User: The target is the protein with UniProt accession Q0ATU2.

Target sequence: MLDKKARIRTSREYRNVFEKGKRLSGRFLIIYYVENALDNNRFGFITNKKIGMAVIRNRIKRQLRAIVREYQGQVKNKHDIVLVARAGIGKSSFEGMEKDYIAIMKKAGLFARNANKID

Starting antibody Fv: VH: EVQLVESGGGLVQPGGSLRLSCAASGFTVSDNWMNWVRQAPGKGLEWVSIIYRRGSTDYASWAKGRFTISRDNSKNTLYLQMNSLRAEDTAVYYCAREYGSWEYYFDYWGQGTLVTVSS VL: AYDMTQSPSTLSASVGDRVTITCQASQSIDSWLAWYQQKPGKAPKLLIHKASSLESGVPSRFKGSGSGTEFTLTISSLQPDDFATYYCQQYDSYSGEAYTFGGGTKVEIK

Backbone model:
Amino acid sequence: MLDKKARIRTSREYRNVFEKGKRLSGRFLIIYYVENALDNNRFGFITNKKIGMAVIRNRIKRQLRAIVREYQGQVKNKHDIVLVARAGIGKSSFEGMEKDYIAIMKKAGLFARNANKID
Amino acid sequence: EVQLVESGGGLVQPGGSLRLSCAASGFTVSDNWMNWVRQAPGKGLEWVSIIYRRGSTDYASWAKGRFTISRDNSKNTLYLQMNSLRAEDTAVYYCAREYGSWEYYFDYWGQGTLVTVSS
Amino acid sequence: AYDMTQSPSTLSASVGDRVTITCQASQSIDSWLAWYQQKPGKAPKLLIHKASSLESGVPSRFKGSGSGTEFTLTISSLQPDDFATYYCQQYDSYSGEAYTFGGGTKVEIK
Repeated sequence: MLDKKARIRTSREYRNVFEKGKRLSGRFLIIYYVENALDNNRFGFITNKKIGMAVIRNRIKRQLRAIVREYQGQVKNKHDIVLVARAGIGKSSFEGMEKDYIAIMKKAGLFARNANKID
Repeated sequence: EVQLVESGGGLVQPGGSLRLSCAASGFTVSDNWMNWVRQAPGKGLEWVSIIYRRGSTDYASWAKGRFTISRDNSKNTLYLQMNSLRAEDTAVYYCAREYGSWEYYFDYWGQGTLVTVSS
Repeated sequence: AYDMTQSPSTLSASVGDRVTITCQASQSIDSWLAWYQQKPGKAPKLLIHKASSLESGVPSRFKGSGSGTEFTLTISSLQPDDFATYYCQQYDSYSGEAYTFGGGTKVEIK
């Protein structure tokens, strides 16, 4: 589970990332990311009702949080990063989501130079 | 030297089943993302299925429910079980290894095995 | 569904010619594109990844270029070994299907 200070928590914090951040689309995910003024990263997770019922959306959020937690030590610091689930994500396996997350984060240049878990 | 050798192709009637094998050497199948890609006679390439390093699977939408990718790690062998075969499934089936840096392209391919679905 | 459009479908050329093959994506794929060569009865062989990065052992006469939606594969001086079919493949996660291939370009002897 992500630490409290590694979570984007307020509507204002989310809005800042959407308004000021860069956007990259993946197979199952879209990320928005922006530099923050902190010493750490913060992560946010968005699933909309097009994905499915609340049980399905909550499963997807848990899976995405687990993926982010696994690789958070590899991410460059000082970024707010919002993961937005695309409508088709419910058909993806956990490892499909993981692969997509790593691919999009590499494309964004958000992994540190010595990010050995992703090789 | 990396090698992939497909086998198990042949002539089968519509509605029939066939199991393809892909024997790998020079690398460990379970350390890699392994794929099936097919090519109908005189046509282009079409992705079929992936098995991820930890055993999760994903399929092209038209294959899901009819085709099953699997592997036997003790034999270093990838499989594709094909059920409810149709004439449009006639193709050469290749196994292919994805490049290991979490990108989605294929660095090694087998020579393929021909599946013909005809009455 | 995200399409890759490859042109021409067939191209006739002579040894020594400069050959250019085009691949277009329906949406931007940045530089996440690979090129493959396939000879009759053989498996595809990877030539180029990330639009312009040549694979080890691929002759320097092959050059990939482009970004966004339009990409080219150029063979600066066609050799007898280069008569084959060439496929592009997008691998941008944005496309929704990471493994979408172009329809192919067959390069034939004139």

All structures and binding changes here are computed predictions, not observations.

What does heavy D58E with light K50D/Y91W do in the first round? Number each chain sequentially, and leave only target residues without a chain label.

Reply: Predicted affinity rises sharply, making this the best design so far. Heavy E58 trades hydrogen bonds to S93 for a salt bridge with R27. Light 50, previously without a steady contact, now pairs with K107. Light W91 lies against G26 and R27, replacing a backbone hydrogen bond to K107. Acids plausibly suit these basic residues, but the pose shifts and no substitution can be credited alone.

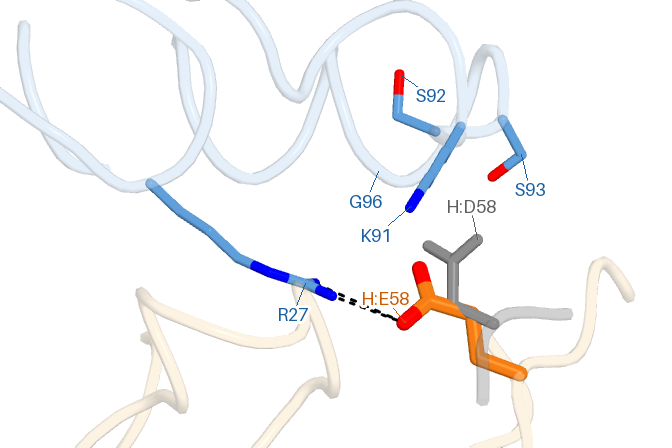
Heavy D58E, old side chain gray and new orange, with target R27, S92 and S93 in blue. The close-ups each come from a single predicted structure, whose polar contacts are dashed; the description keeps to bonds found in a majority of the models.

User: Building on that, what about heavy S61D/Y99G with light S93D/E97D?

Reply: Computed binding is about the same, so these are not kept. Light 93 gains a salt bridge to R86, while heavy 99 loses its contact with D119. Heavy D61 only grazes K91, and light 97 still just brushes R27. Gains and losses may cancel.

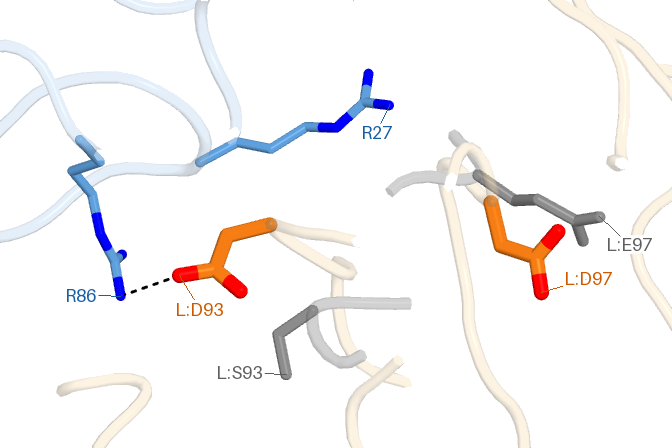
Light S93D/E97D with target R27 and R86.

User: How does heavy W33Y/E103N fare?

Reply: Predicted affinity holds level, and the pair is dropped. Either aromatic ring at heavy 33 rests against K99. Heavy 103 gives up its packing and its K106 salt bridge for a backbone hydrogen bond to K99, suggesting that the bridge is replaceable.

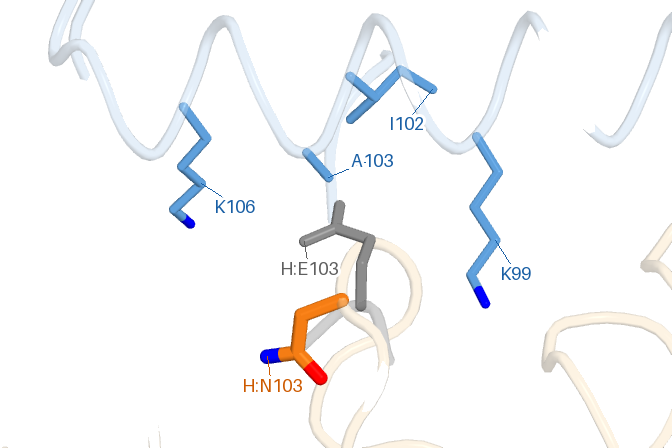
Heavy E103N with target K99, A103 and K106.

User: And heavy E103W with light S93E?

Reply: This is computed to be neutral and is set aside. Heavy W103 loses the K106 salt bridge but lies along A103, K106 and K107. Where serine had no steady contact, light E93 forms a salt bridge to R86 and hydrogen bonds to the backbone of A87 and G88. These extra contacts bring no net gain.

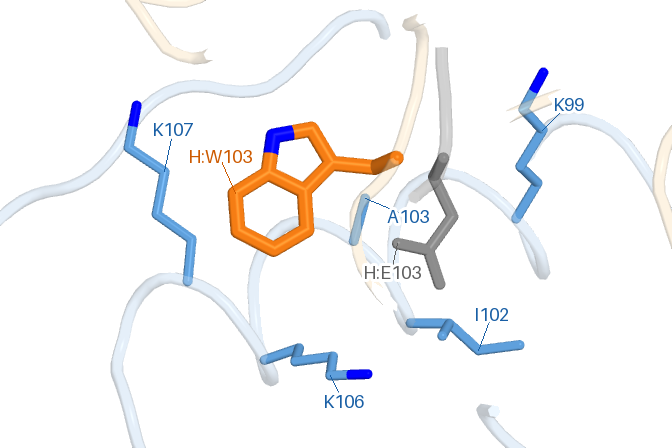
Heavy E103W with target A103, K106 and K107.

User: What happens with heavy G100S/S101D?

Reply: Computed binding hardly moves, so neither stays. The backbone hydrogen bond from heavy 100 switches from K106 to K99, and heavy 101 remains at the fringe of the interface. The pose shifts, apparently exchanging comparable contacts.

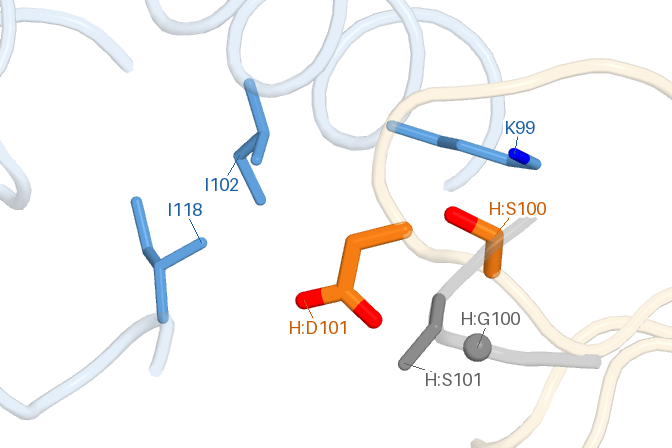
Heavy G100S/S101D with target K99, I102 and I118, the old binder overlaid on the new pose.

User: What about heavy W33Y/S101P/W102T with light S93E?

Reply: Affinity is expected to stay similar, leaving the first round's design in place. Heavy Y33 keeps the K99 contact, heavy P101 meets D119, and heavy T102 reaches K106. Light E93 again engages R86 through G88. Losses elsewhere, including the salt bridge from heavy R54 to E70, may offset these additions.

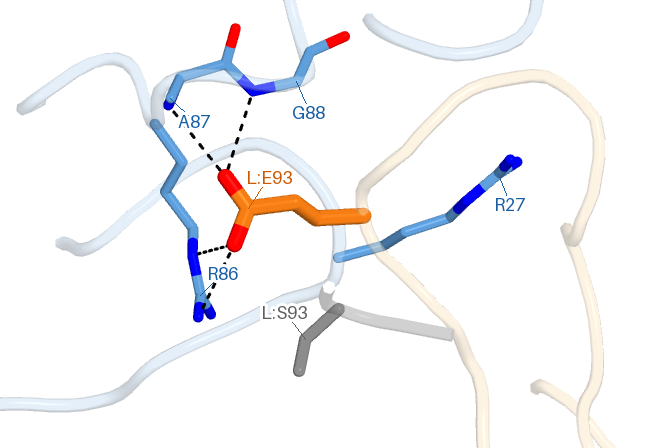
Light S93E with target R86, A87 and G88, the old binder overlaid on the new pose.

User: How does heavy W33Y/G100P/E103W with light S93D compare?

Reply: It is predicted to bind more tightly and becomes the best design so far. Heavy W103 gives up the K106 salt bridge and covers K99 and I102, while heavy Y33 stays against K99. Heavy P100 loses the backbone hydrogen bond to K106, and light D93 only skims the target. A large ring may suit I102 and the hydrocarbon stem of K99, but this tryptophan brought no gain in an earlier combination, so the cause is unresolved.

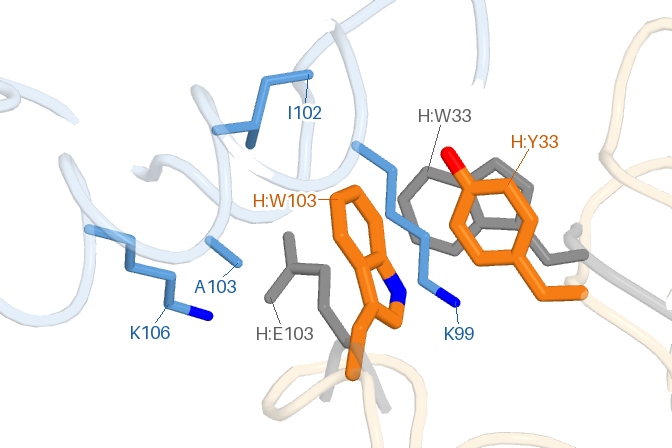
Heavy W33Y/E103W with target K99, I102 and K106.

User: From that design, what does heavy P100K with light D93E do?

Reply: Predicted affinity is essentially unchanged, and the pair is not adopted. Heavy K100 scarcely reaches D119, where proline had no steady partner. The longer acid at light 93 turns glancing contacts into the R86 salt bridge and hydrogen bonds to the A87 and G88 backbone, again without a net benefit.

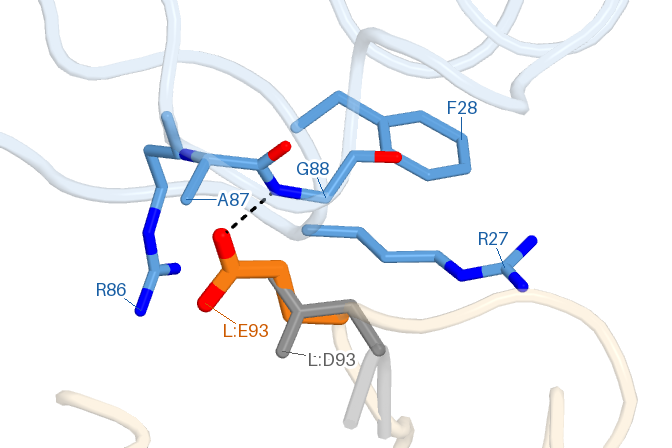
Light D93E with target R86, A87 and G88.

User: And heavy W103V alone?

Reply: The substitution is computed to be neutral, so tryptophan stays. Valine makes a backbone hydrogen bond to K99 instead of covering K99 and I102. Heavy W102 leaves K107 and takes over that patch, which may explain why the smaller residue is tolerated.

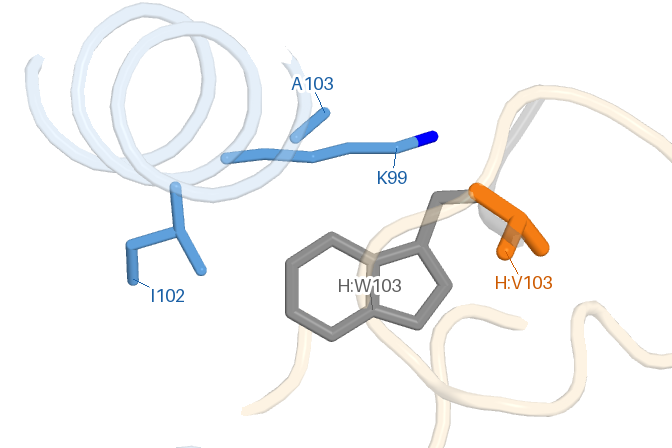
Heavy W103V with target K99, I102 and A103.

User: What about heavy W102T alone?

Reply: Computed binding stays level, and it is not carried forward. The tryptophan's contact with K107 gives way to a faint one with A103. A large ring therefore seems unnecessary here.

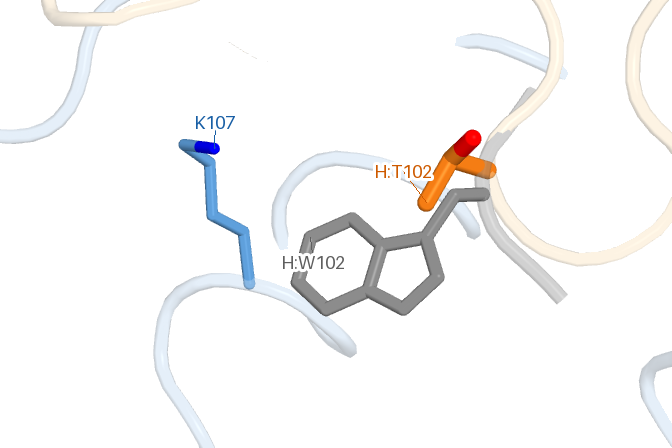
Heavy W102T with target K107.

User: What comes of heavy S101P with light D93E?

Reply: Predicted affinity falls steeply, and the pair is rejected. Both positions had only marginal contacts before, and the variant cannot be placed reliably on the target. Heavy P101 and light E93 were tolerated together when heavy 100 was glycine, so consecutive prolines at heavy 100 and 101 may overconstrain the loop.

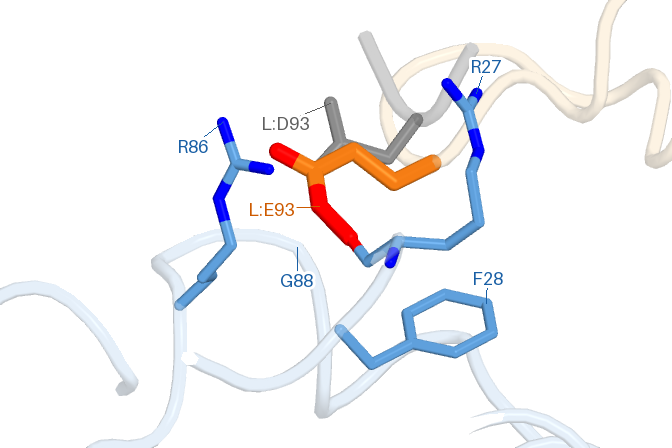
Light D93E with target R27, R86 and G88.

User: How does heavy P100S/W102D with light D93E fare?

Reply: It is expected to enhance affinity slightly and becomes the best design so far. Heavy 100 still has no steady contact, and heavy 102 loses its contact with K107. Light E93 engages R86, A87 and G88, while light Y2 gains a hydrogen bond to R86 and light Y94 settles against G88. A closer fit to this target loop may help, although earlier rounds with light E93 showed no gain.

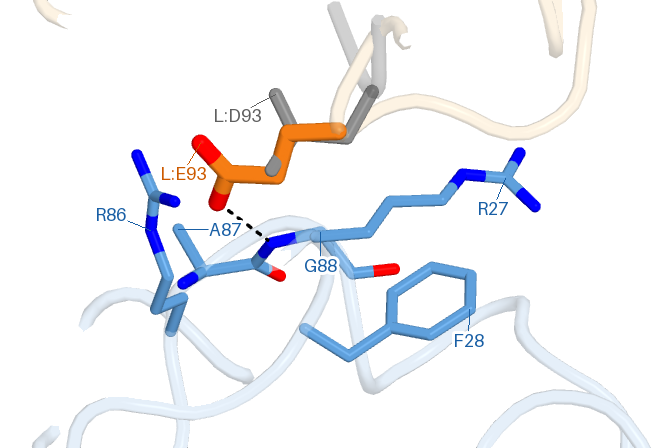
Light D93E with target R27, R86, A87 and G88.

User: On that background, what about heavy E98Q/Y104E with light W91Y?

Reply: This is computed to be strongly unfavorable and is discarded. Previously, heavy E98 formed a salt bridge with K99, heavy Y104 lay against R27, K99 and D100, and light W91 covered G26, R27 and R86. The new binding geometry is too uncertain to describe. Removing that bridge, shrinking the aromatic surface and putting an acid near D100 could each contribute.

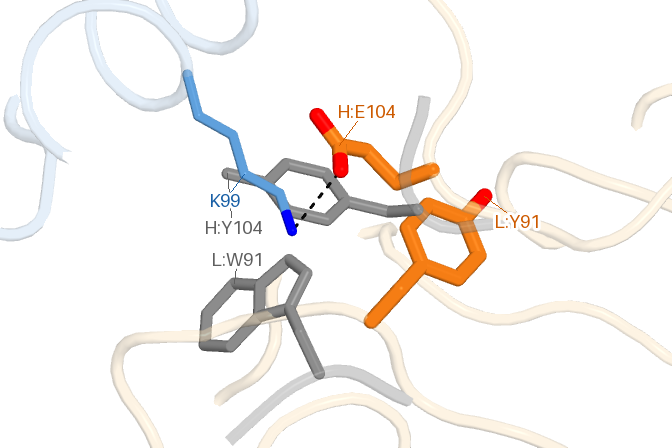
Heavy Y104E and light W91Y with target K99, the old binder overlaid on the new pose.

User: And heavy Y33E with light Y94K/Y99E?

Reply: Computed binding goes down substantially, so these are not kept. Heavy E33 pairs with K99 but sits near the like-charged E95. Light K94 largely loses the tyrosine's contact with A87 and G88, and light E99 trades a hydrogen bond to K99 for a salt bridge with R27. The pose shifts, and heavy E58 loses R27. The new charge pairs apparently cannot make up for the tyrosines.

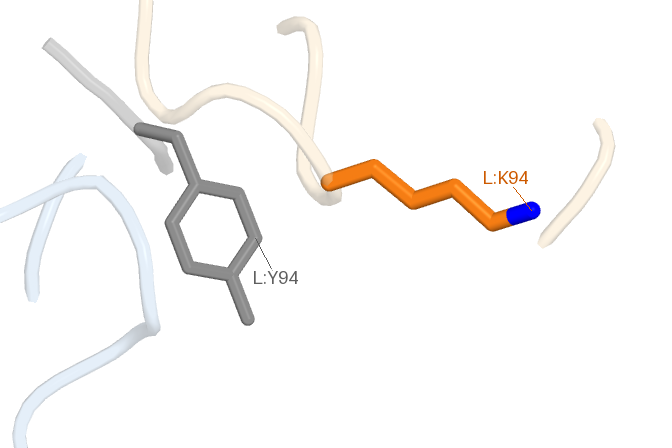
Light Y94K, the old binder overlaid on the new pose.

User: Which design is best overall, and what does this target want?

Reply: The twelfth round's design, predicted to bind far more tightly than the start, with a confidently modelled interface. It carries heavy W33Y/D58E/G100S/W102D/E103W and light K50D/Y91W/S93E.

Final design: VH: EVQLVESGGGLVQPGGSLRLSCAASGFTVSDNYMNWVRQAPGKGLEWVSIIYRRGSTEYASWAKGRFTISRDNSKNTLYLQMNSLRAEDTAVYYCAREYSSDWYYFDYWGQGTLVTVSS VL: AYDMTQSPSTLSASVGDRVTITCQASQSIDSWLAWYQQKPGKAPKLLIHDASSLESGVPSRFKGSGSGTEFTLTISSLQPDDFATYYCQQWDEYSGEAYTFGGGTKVEIK

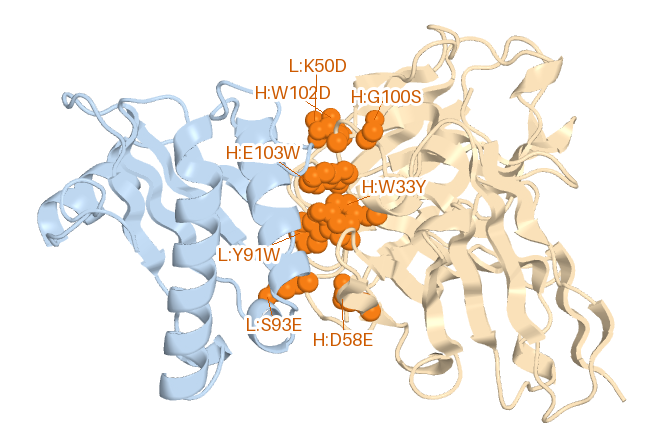
The final complex, target pale blue and binder pale orange, with side chains changed from the start as orange spheres.

The predictions favor acids facing the target's basic residues: heavy E58 at R27, heavy E98 at K99 and light D50 at K107. Light E93 pairs with R86, though its own benefit is uncertain. They also favor aromatic rings around those long side chains, with heavy Y33, Y52 and Y104 and light Y99 at K99, and light W91 at R27 and R86. Light Y94 covers A87 and G88, while heavy 54 to 56 hold E95 through backbone hydrogen bonds.

Heavy 33 accepts tryptophan or tyrosine, and heavy 100 to 103 tolerate varied side chains. The combinations computed to be unfavorable suggest avoiding adjacent prolines in that loop, loss of the heavy E98 charge, and charged replacements for interface tyrosines, especially acids near E95 or D100.